Side-chain substitutions in a minibinder against a Vibrio DUF6973 protein

The target was a DUF6973 domain-containing protein from Vibrio, represented by a sequence that may be a single domain of it: MVKHIYQQYNSLKEGEKECLKLNPHHAIAIKEAKDVAFFETESRFGINGHNDKSDAFRHCFWYAMLARDIGYKNALEFTTAHEDFP

The starting design was a helical minibinder of 93 residues: NIFKVIDKIIEILKEYPGPMENNILSMKVLKEKLKKSKDDVEKLELAIFVVELVFESSVEKGLKSKDKKLFKKVEKKIKKYIKLLKKKVEENN

In silico complex, binder last:
Amino acid sequence: MVKHIYQQYNSLKEGEKECLKLNPHHAIAIKEAKDVAFFETESRFGINGHNDKSDAFRHCFWYAMLARDIGYKNALEFTTAHEDFP
Amino acid sequence: NIFKVIDKIIEILKEYPGPMENNILSMKVLKEKLKKSKDDVEKLELAIFVVELVFESSVEKGLKSKDKKLFKKVEKKIKKYIKLLKKKVEENN
């Protein structure tokens, strides 16, 4: 379990890792929001697709919850880092 | 209990005025989340990861050698307590 979480962290982009090291508790809010976004996407679209309407909904839902839970500025920094090229 | 152990980490970090403020906040947030999520095995595992991330962040922000040792000793107690909580949840399923 803990090794799986480390693997997920290590696969993050460097900007995402930097955001989490600055505010480690954001990892909780980000994970919780991501799980809800995946659940809501499945509930509404029947799938969690890629590069389709369900993917757009999932990201929009996830980012909105992050802004609510960690504040607009912190959410913008993390989501900008998430969308950055490797 | 686990909350008193978390408070020991906060006490360590409070000796570093300025640089540890976000890490102190992170431990306080973790404490509140654990009060609400004791029955969620996945969140208990995430709590261990957050403590380890706070340690790594604190080292980068200047945590001194003796406090690194103390932090890891306290972290070991947190991991032991979380293991017990996980076992109890699994026994009730």
């Amino acid at each position: 379990m803990v090794k799986h979480i480390y693997q997920q962290y290590n696969s993050l982009k460097e900007g995402e890792k930097e955001c989490l090291k600055l505010n480690p508790h954001h990892a909780i809010a980000i994970k919780e929001a991501k799980d809800v976004a995946f659940f809501e996407t499945e509930s509404r679209f029947g799938i969690n697709g890629h590069n389709d309407k369900s993917d757009a909904f999932r990201h929009c839902f996830w980012y909105a919850m992050l802004a609510r839970d960690i504040g607009y500025k912190n959410a913008l920094e993390f989501t900008t880092a998430h969308e950055d090229f490797p | 209990n686990i909350f008193k152990v978390i408070d020991k980490i906060i006490e360590i970090l409070k000796e570093y005025p300025g640089p540890m403020e976000n890490n102190i906040l992170s431990m306080k947030v973790l404490k509140e989340k654990l009060k609400k999520s004791k029955d969620d095995v996945e969140k208990l595992e995430l709590a261990i990861f957050v403590v380890e991330l706070v340690f790594e962040s604190s080292v980068e922000k200047g945590l001194k050698s003796k406090d690194k040792k103390l932090f890891k000793k306290v972290e070991k107690k947190i991991k032991k307590y979380i293991k017990l909580l996980k076992k109890k949840v699994e026994e009730n399923n």

The site was mostly helical. It combined the target's hydrophobic and aromatic Ile5, Tyr6, Tyr9, Leu20, Pro24, Ala27 and Ile28 with its more polar Lys21, His25, Lys31 and Glu32, and faced the binder's second and third helices. Each mutant was made from, and compared with, the best design so far, termed the template. All structures and changes in binding described here were predicted rather than measured.

1. The first mutant had valine in place of Lys33, which touched target Ile28 and formed a salt bridge with Glu32, and tyrosine in place of Phe49, which lay against target Ile5, Tyr6, Tyr9 and Ala27. Its predicted classification was affinity-reducing. Val33 lost the salt bridge, and Tyr49 retained only target Tyr9 and Ala27. Either loss could have been responsible, the added hydroxyl perhaps suiting this hydrophobic patch poorly.

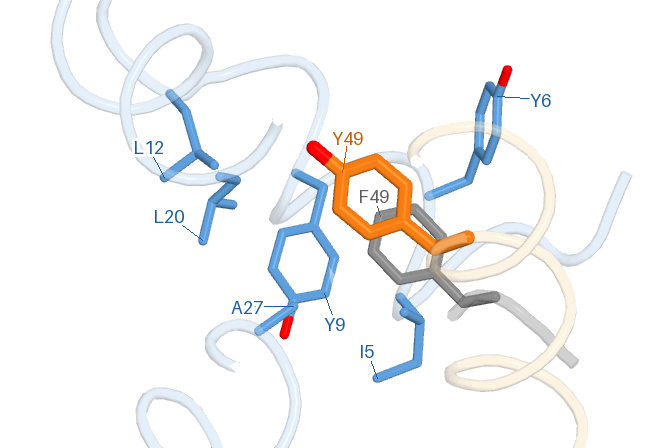
Tyrosine (orange) in place of binder Phe49 (gray), with target Ile5, Tyr6, Tyr9 and Ala27 (blue). In every panel, a dashed line is a polar contact in that particular model; the description keeps to bonds found in a majority of the models.

2. Asparagine was put in place of Leu25, which rested on target His25, and isoleucine in place of Val54, which met target Pro24. Versus the template, this mutant was predicted to bind about equally well, and it was not kept. Asn25 only grazed the histidine, Ile54 still met the proline, and binder Glu45 gained a hydrogen bond to the backbone of target Met1. Small gains and losses may have cancelled.

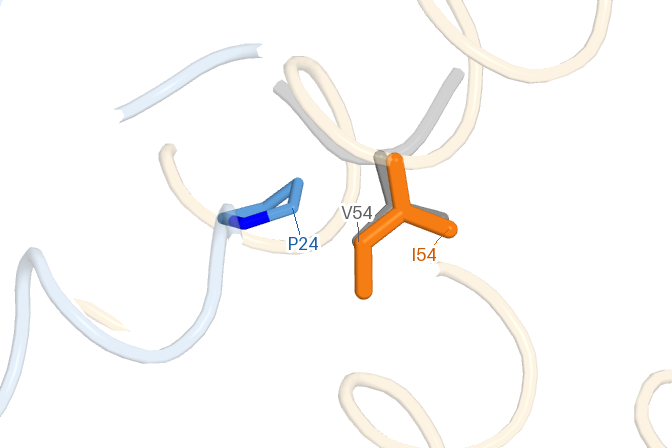
Isoleucine in place of binder Val54, beside target Pro24.

3. The binder received aspartate in place of Asn22, asparagine in place of Lys43 and valine in place of Leu46. Asn22 had hydrogen-bonded to the backbone of target Leu22, Lys43 had touched target Glu32, and Leu46 target Ile28 and Lys31. The computed outcome for binding was a steep decline. No reliable pose emerged, so blaming the added negative charge or the shortened side chains would be conjecture.

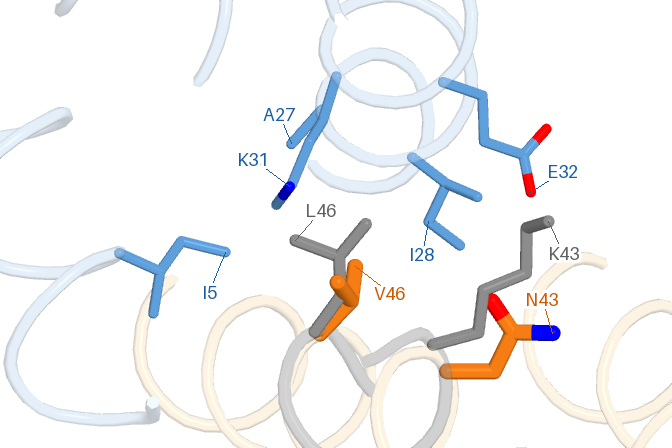
Valine in place of binder Leu46 and asparagine in place of Lys43, with target Ile28, Lys31 and Glu32.

4. Glutamate stood in place of Ser26, which touched target Pro24 and hydrogen-bonded to His25, and aspartate in place of Glu52, a hydrogen-bond partner of target Tyr6. The binder with this pair was modelled as a far weaker hit than the template. It could not be placed with confidence; possibly a long, charged side chain fitted badly where serine had approached the target backbone.

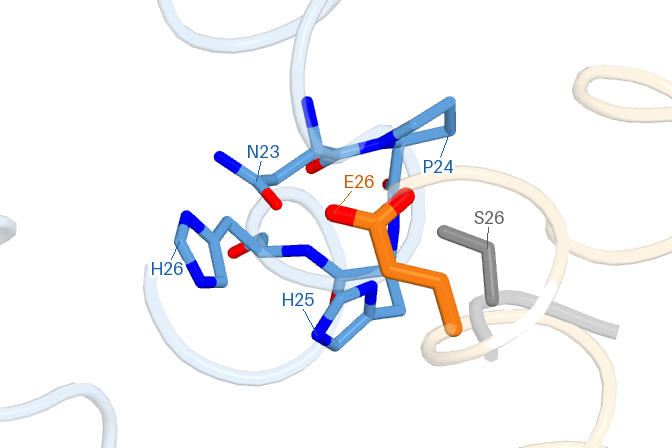
Glutamate in place of binder Ser26, laid onto the template's pose, near target Pro24 and His25.

5. This mutant carried glutamate in place of Lys33, methionine in place of Glu45 and tyrosine in place of Lys61. On the target, the old residues had respectively paired with Glu32, touched Met1 and Val2, and brushed Lys21 and Leu22. The prediction classed it as strongly affinity-reducing. Met45 met target Met1 and Ile5, and Tyr61 found no lasting partner. Glu33 lay near target Glu32, plausibly turning attraction into repulsion.

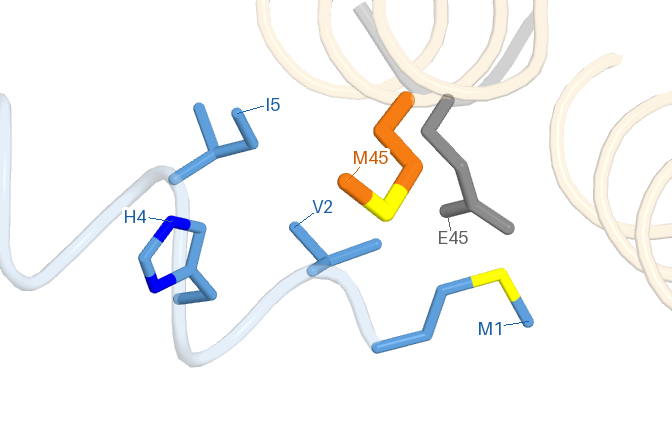
Methionine in place of binder Glu45, with target Met1, Val2, His4 and Ile5.

6. Glutamine was introduced in place of Ser26, lysine in place of Glu45 and histidine in place of Phe49, altering contacts around target His25, Val2 and Tyr9, respectively. Versus the template, the mutant was expected to be much the weaker binder. Its position on the target was uncertain, although exchanging phenylalanine for a smaller, polar ring may have cost hydrophobic contact.

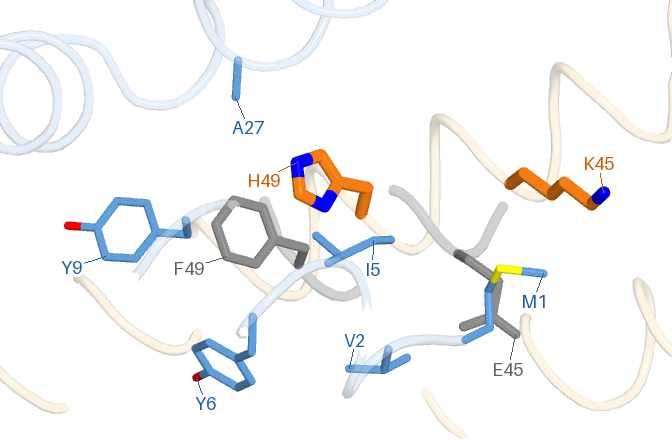
Histidine in place of binder Phe49 and lysine in place of Glu45, laid onto the template's pose, with target Met1, Val2, Ile5 and Tyr9.

7. The binder was given isoleucine in place of Val29, methionine in place of Glu52 and leucine in place of Val74. Val29 had touched target His25, Glu52 had hydrogen-bonded to target Tyr6, and Val74, in the fourth helix, made no persistent contact. The predicted outcome was an improvement, and this mutant became the template. Ile29 kept its partner and Leu74 still had none. Met52 lay against target Tyr6 and Tyr9, its backbone hydrogen-bonding to the latter, while binder Phe49 gained target Gln8. Flexible, nonpolar methionine probably suited the aromatic rings, though its contribution was not isolated.

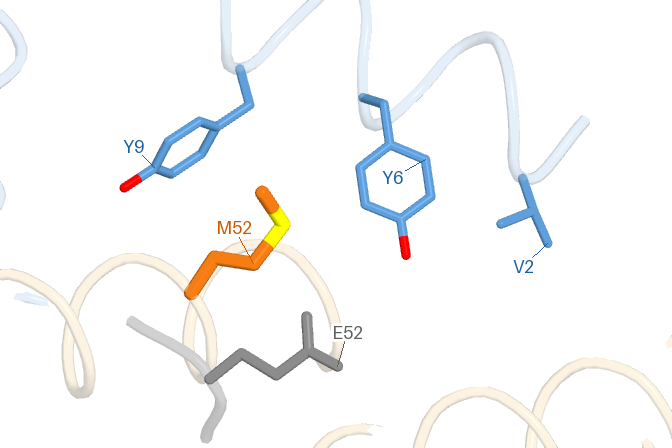
Methionine in place of binder Glu52, with target Val2, Tyr6 and Tyr9.

8. Asparagine went in place of Ile29, next to target His25, and tyrosines in place of Met52, on target Tyr6 and Tyr9, and Leu53, among target Tyr9, Leu20 and Pro24. The resulting binder was computed to be a much weaker hit than the template. No dependable arrangement was found, leaving crowding by adjacent rings as one possible cause.

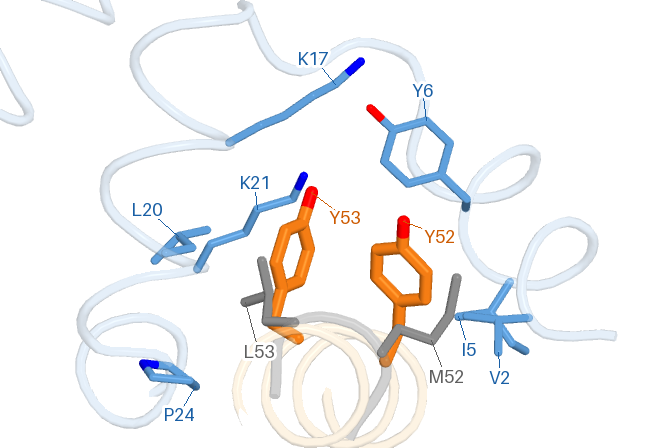
Tyrosines in place of binder Leu53 and Met52, with target Tyr6, Leu20, Lys21 and Pro24.

9. This mutant combined aspartate in place of Asn22, alanine in place of Glu45 and glutamine in place of Glu56. Asn22 had hydrogen-bonded to target Leu22 and Asn23, Glu45 had skimmed target Met1 and Ile5, and Glu56 had hydrogen-bonded to target Tyr9 and paired with Lys17. Its modelled classification was sharply affinity-reducing, and the pose was unresolved. Both mutants containing Asp22 thus fared badly, perhaps because aspartate cannot donate asparagine's hydrogen bonds, though it was never tested alone.

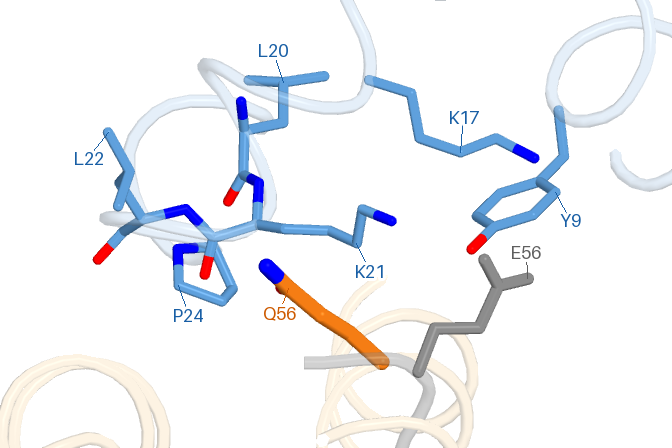
Glutamine in place of binder Glu56, laid onto the template's pose, with target Tyr9, Lys17 and Lys21.

10. Valine was restored in place of Ile29 and glutamate in place of Met52, at the contacts with target His25 and the tyrosines, alongside glutamate in place of Lys86, which touched target Met1. Versus the template, predicted binding was far weaker. Val29 moved to target Ile28, Glu52 kept only target Tyr9, and Glu86 reached target Val2 and Tyr6. Other contacts shifted, with binder Leu46 losing target Lys31. The new contacts apparently did not compensate for the lost nonpolar packing.

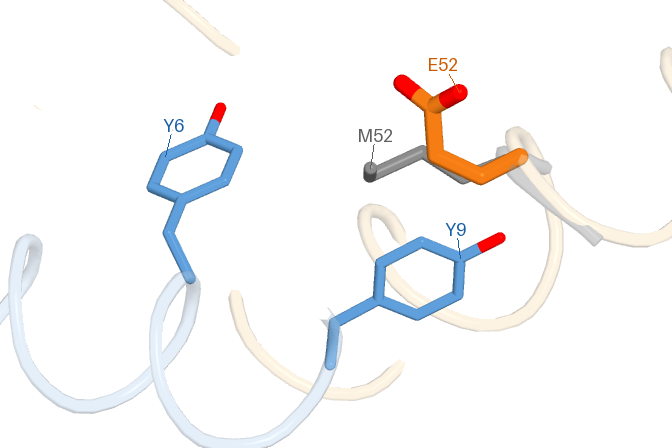
Glutamate in place of binder Met52, with target Tyr6 and Tyr9.

11. The binder acquired tyrosine in place of Asn23, which grazed target Lys21 and Pro24, lysine in place of Leu25, on target His25, and phenylalanine in place of Met52, on target Tyr6 and Tyr9. The expected outcome for binding was a large decline. Tyr23 met the proline, Lys25 disengaged, and Phe52 retained both tyrosines. Binder Phe49 and Ser57 lost packing against target Gln8 and Lys21, respectively, suggesting that the rigid rings may have disturbed the surrounding fit.

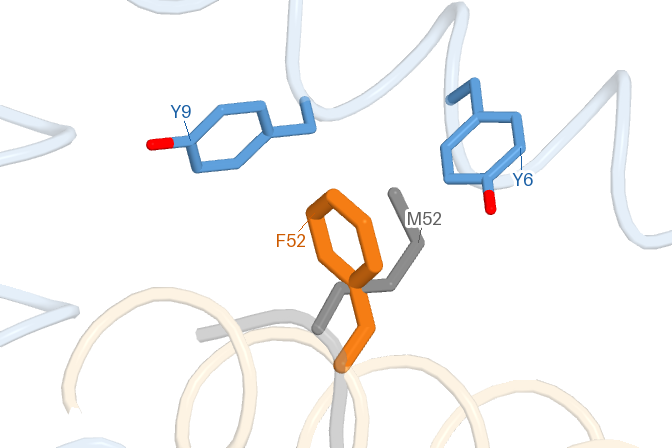
Phenylalanine in place of binder Met52, with target Tyr6 and Tyr9.

12. Leucines were set in place of Asn23, at the interface margin, and Phe49, which spanned target Ile5, Gln8, Tyr9, Leu12 and Ala27, with glutamine in place of Glu56, the partner of target Tyr9 and Lys17. This binder was predicted to be a far weaker hit than the template. Leu23 reached target Pro24, but Leu49 and Gln56 retained only target Tyr9. Losing the ring's broad coverage, the salt bridge, or both was the likely cause.

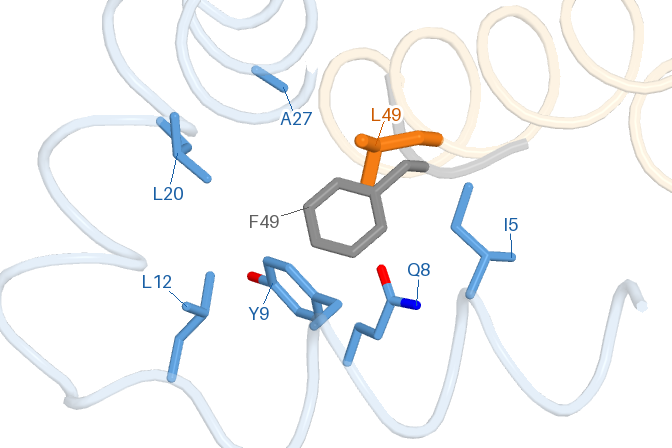
Leucine in place of binder Phe49, with target Ile5, Gln8, Tyr9, Leu12 and Ala27.

13. This mutant had phenylalanine in place of Leu25 and leucine in place of Ser26, both adjoining target His25, and aspartate in place of Ser57, which hydrogen-bonded to the backbone of target Lys21. The computed classification was strongly affinity-reducing. No trustworthy complex was obtained, but either serine may have occupied a space too tight for its replacement.

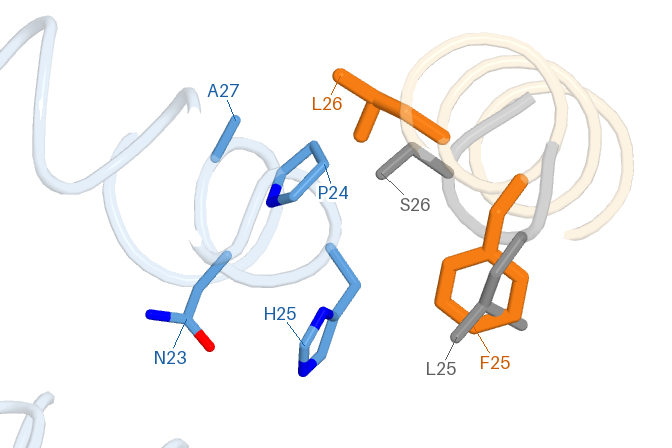
Leucine in place of binder Ser26 and phenylalanine in place of Leu25, with target Pro24, His25 and Ala27.

14. Valine was put in place of Ser26, which touched target Pro24 and hydrogen-bonded to His25, and isoleucine in place of Leu53, which contacted target Tyr9, Leu20 and Pro24. Versus the template, this mutant was predicted to be much the stronger binder, and it became the new template. The pose shifted: Val26 gave up the hydrogen bonds but added target Ile28, and Ile53 added target Ala27. Binder Asn22 engaged target Pro24 and His25, while binder Leu25 and Ile29 left that histidine. Compact, beta-branched side chains probably fitted this nonpolar surface better, although their separate effects were unknown.

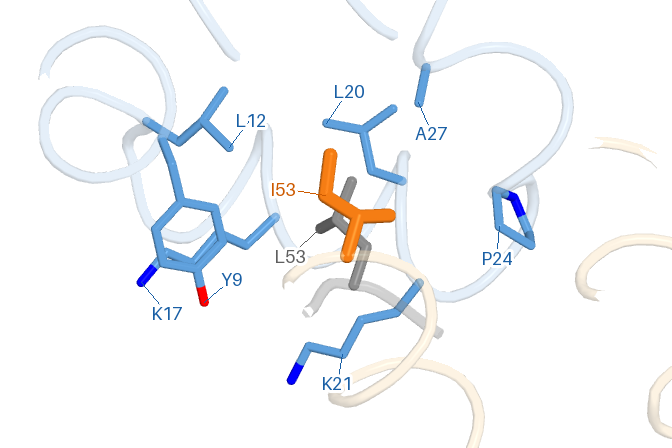
Isoleucine in place of binder Leu53, with target Tyr9, Leu20, Pro24 and Ala27.

15. The binder received glutamate in place of Val26, on target Pro24, His25 and Ile28, and lysines in place of Leu46, on target Lys31, and Glu60, paired with target Lys21. The modelled outcome for binding was a steep decline. Yet Glu26 hydrogen-bonded to the target backbone, and Lys46 and Lys60 formed salt bridges with target Glu32 and Glu18, respectively. Stripping water from Glu26 may have cost more than these bonds returned, and binder Leu44 and Val89 also lost their contacts with target Ile5 and Tyr6.

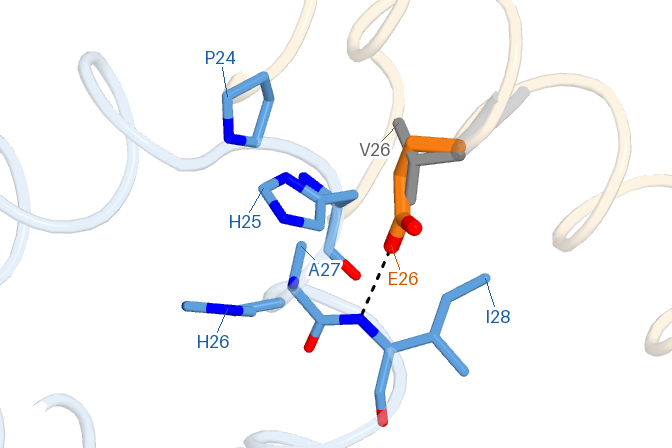
Glutamate in place of binder Val26, with target Pro24, His25, Ala27 and Ile28.

16. Aspartates stood in place of Glu45, which touched target Ile5 and paired with Lys31, and Glu56, which hydrogen-bonded to target Tyr9 and touched Lys21. The binder with these substitutions was expected to be a much weaker hit than the template. Its placement was unreliable, but with charge unchanged, shorter reach or aspartate's lower helix propensity offered plausible explanations.

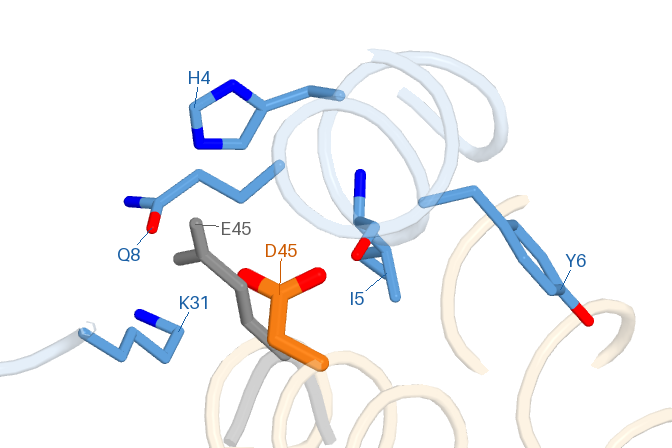
Aspartate in place of binder Glu45, laid onto the template's pose, with target Ile5, Gln8 and Lys31.

17. This mutant carried tryptophans in place of Phe49 and Met52, both against target Tyr9, and valine in place of Ser57, which hydrogen-bonded to the backbone of target Lys21. Its predicted classification was severely affinity-reducing. No convincing pose resulted; the bulky rings may have overfilled the interface, and valine lacked serine's hydroxyl.

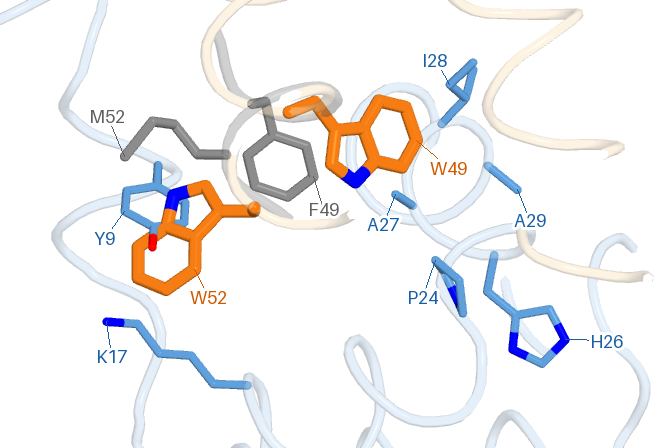
Tryptophans in place of binder Phe49 and Met52, laid onto the template's pose, with target Tyr9, Pro24, Ala27 and Ile28.

The best design was mutant 14, which had a confidently modelled interface and was predicted to bind far better than the start. It carried Ile29, Met52 and Leu74 from mutant 7, together with Val26 and Ile53: NIFKVIDKIIEILKEYPGPMENNILVMKILKEKLKKSKDDVEKLELAIFVVMIVFESSVEKGLKSKDKKLFKKLEKKIKKYIKLLKKKVEENN

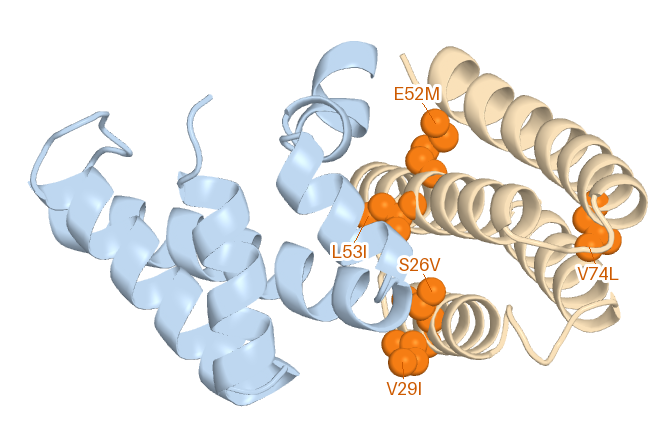
The final complex, with the target pale blue, the binder pale orange and side chains differing from the start as orange spheres.

Overall, the predictions favored a closely fitted nonpolar centre: binder Phe49 across target Gln8, Tyr9, Leu12, Ala27 and Lys31, flexible Met52 on target Tyr9, and compact Val26 and Ile53 around target Pro24, with binder Ile29 against target Ile28. Around this centre they favored hydrogen-bonding Asn22 and Ser57 facing target His25 and Lys21, Lys33 opposite target Glu32, and glutamates at binder positions 45, 56 and 60, long enough to reach target Lys31, Tyr9 and Lys21, respectively. Binder positions 25 and 54 appeared more tolerant.

Because substitutions always came in groups, these preferences remained inferences. With that reservation, the predictions argued against replacing binder Phe49, adding aromatic bulk at 52 or 53, placing long or charged side chains at 26, introducing acids at 22, 33, 52 or 57, and shortening interface glutamates to aspartate.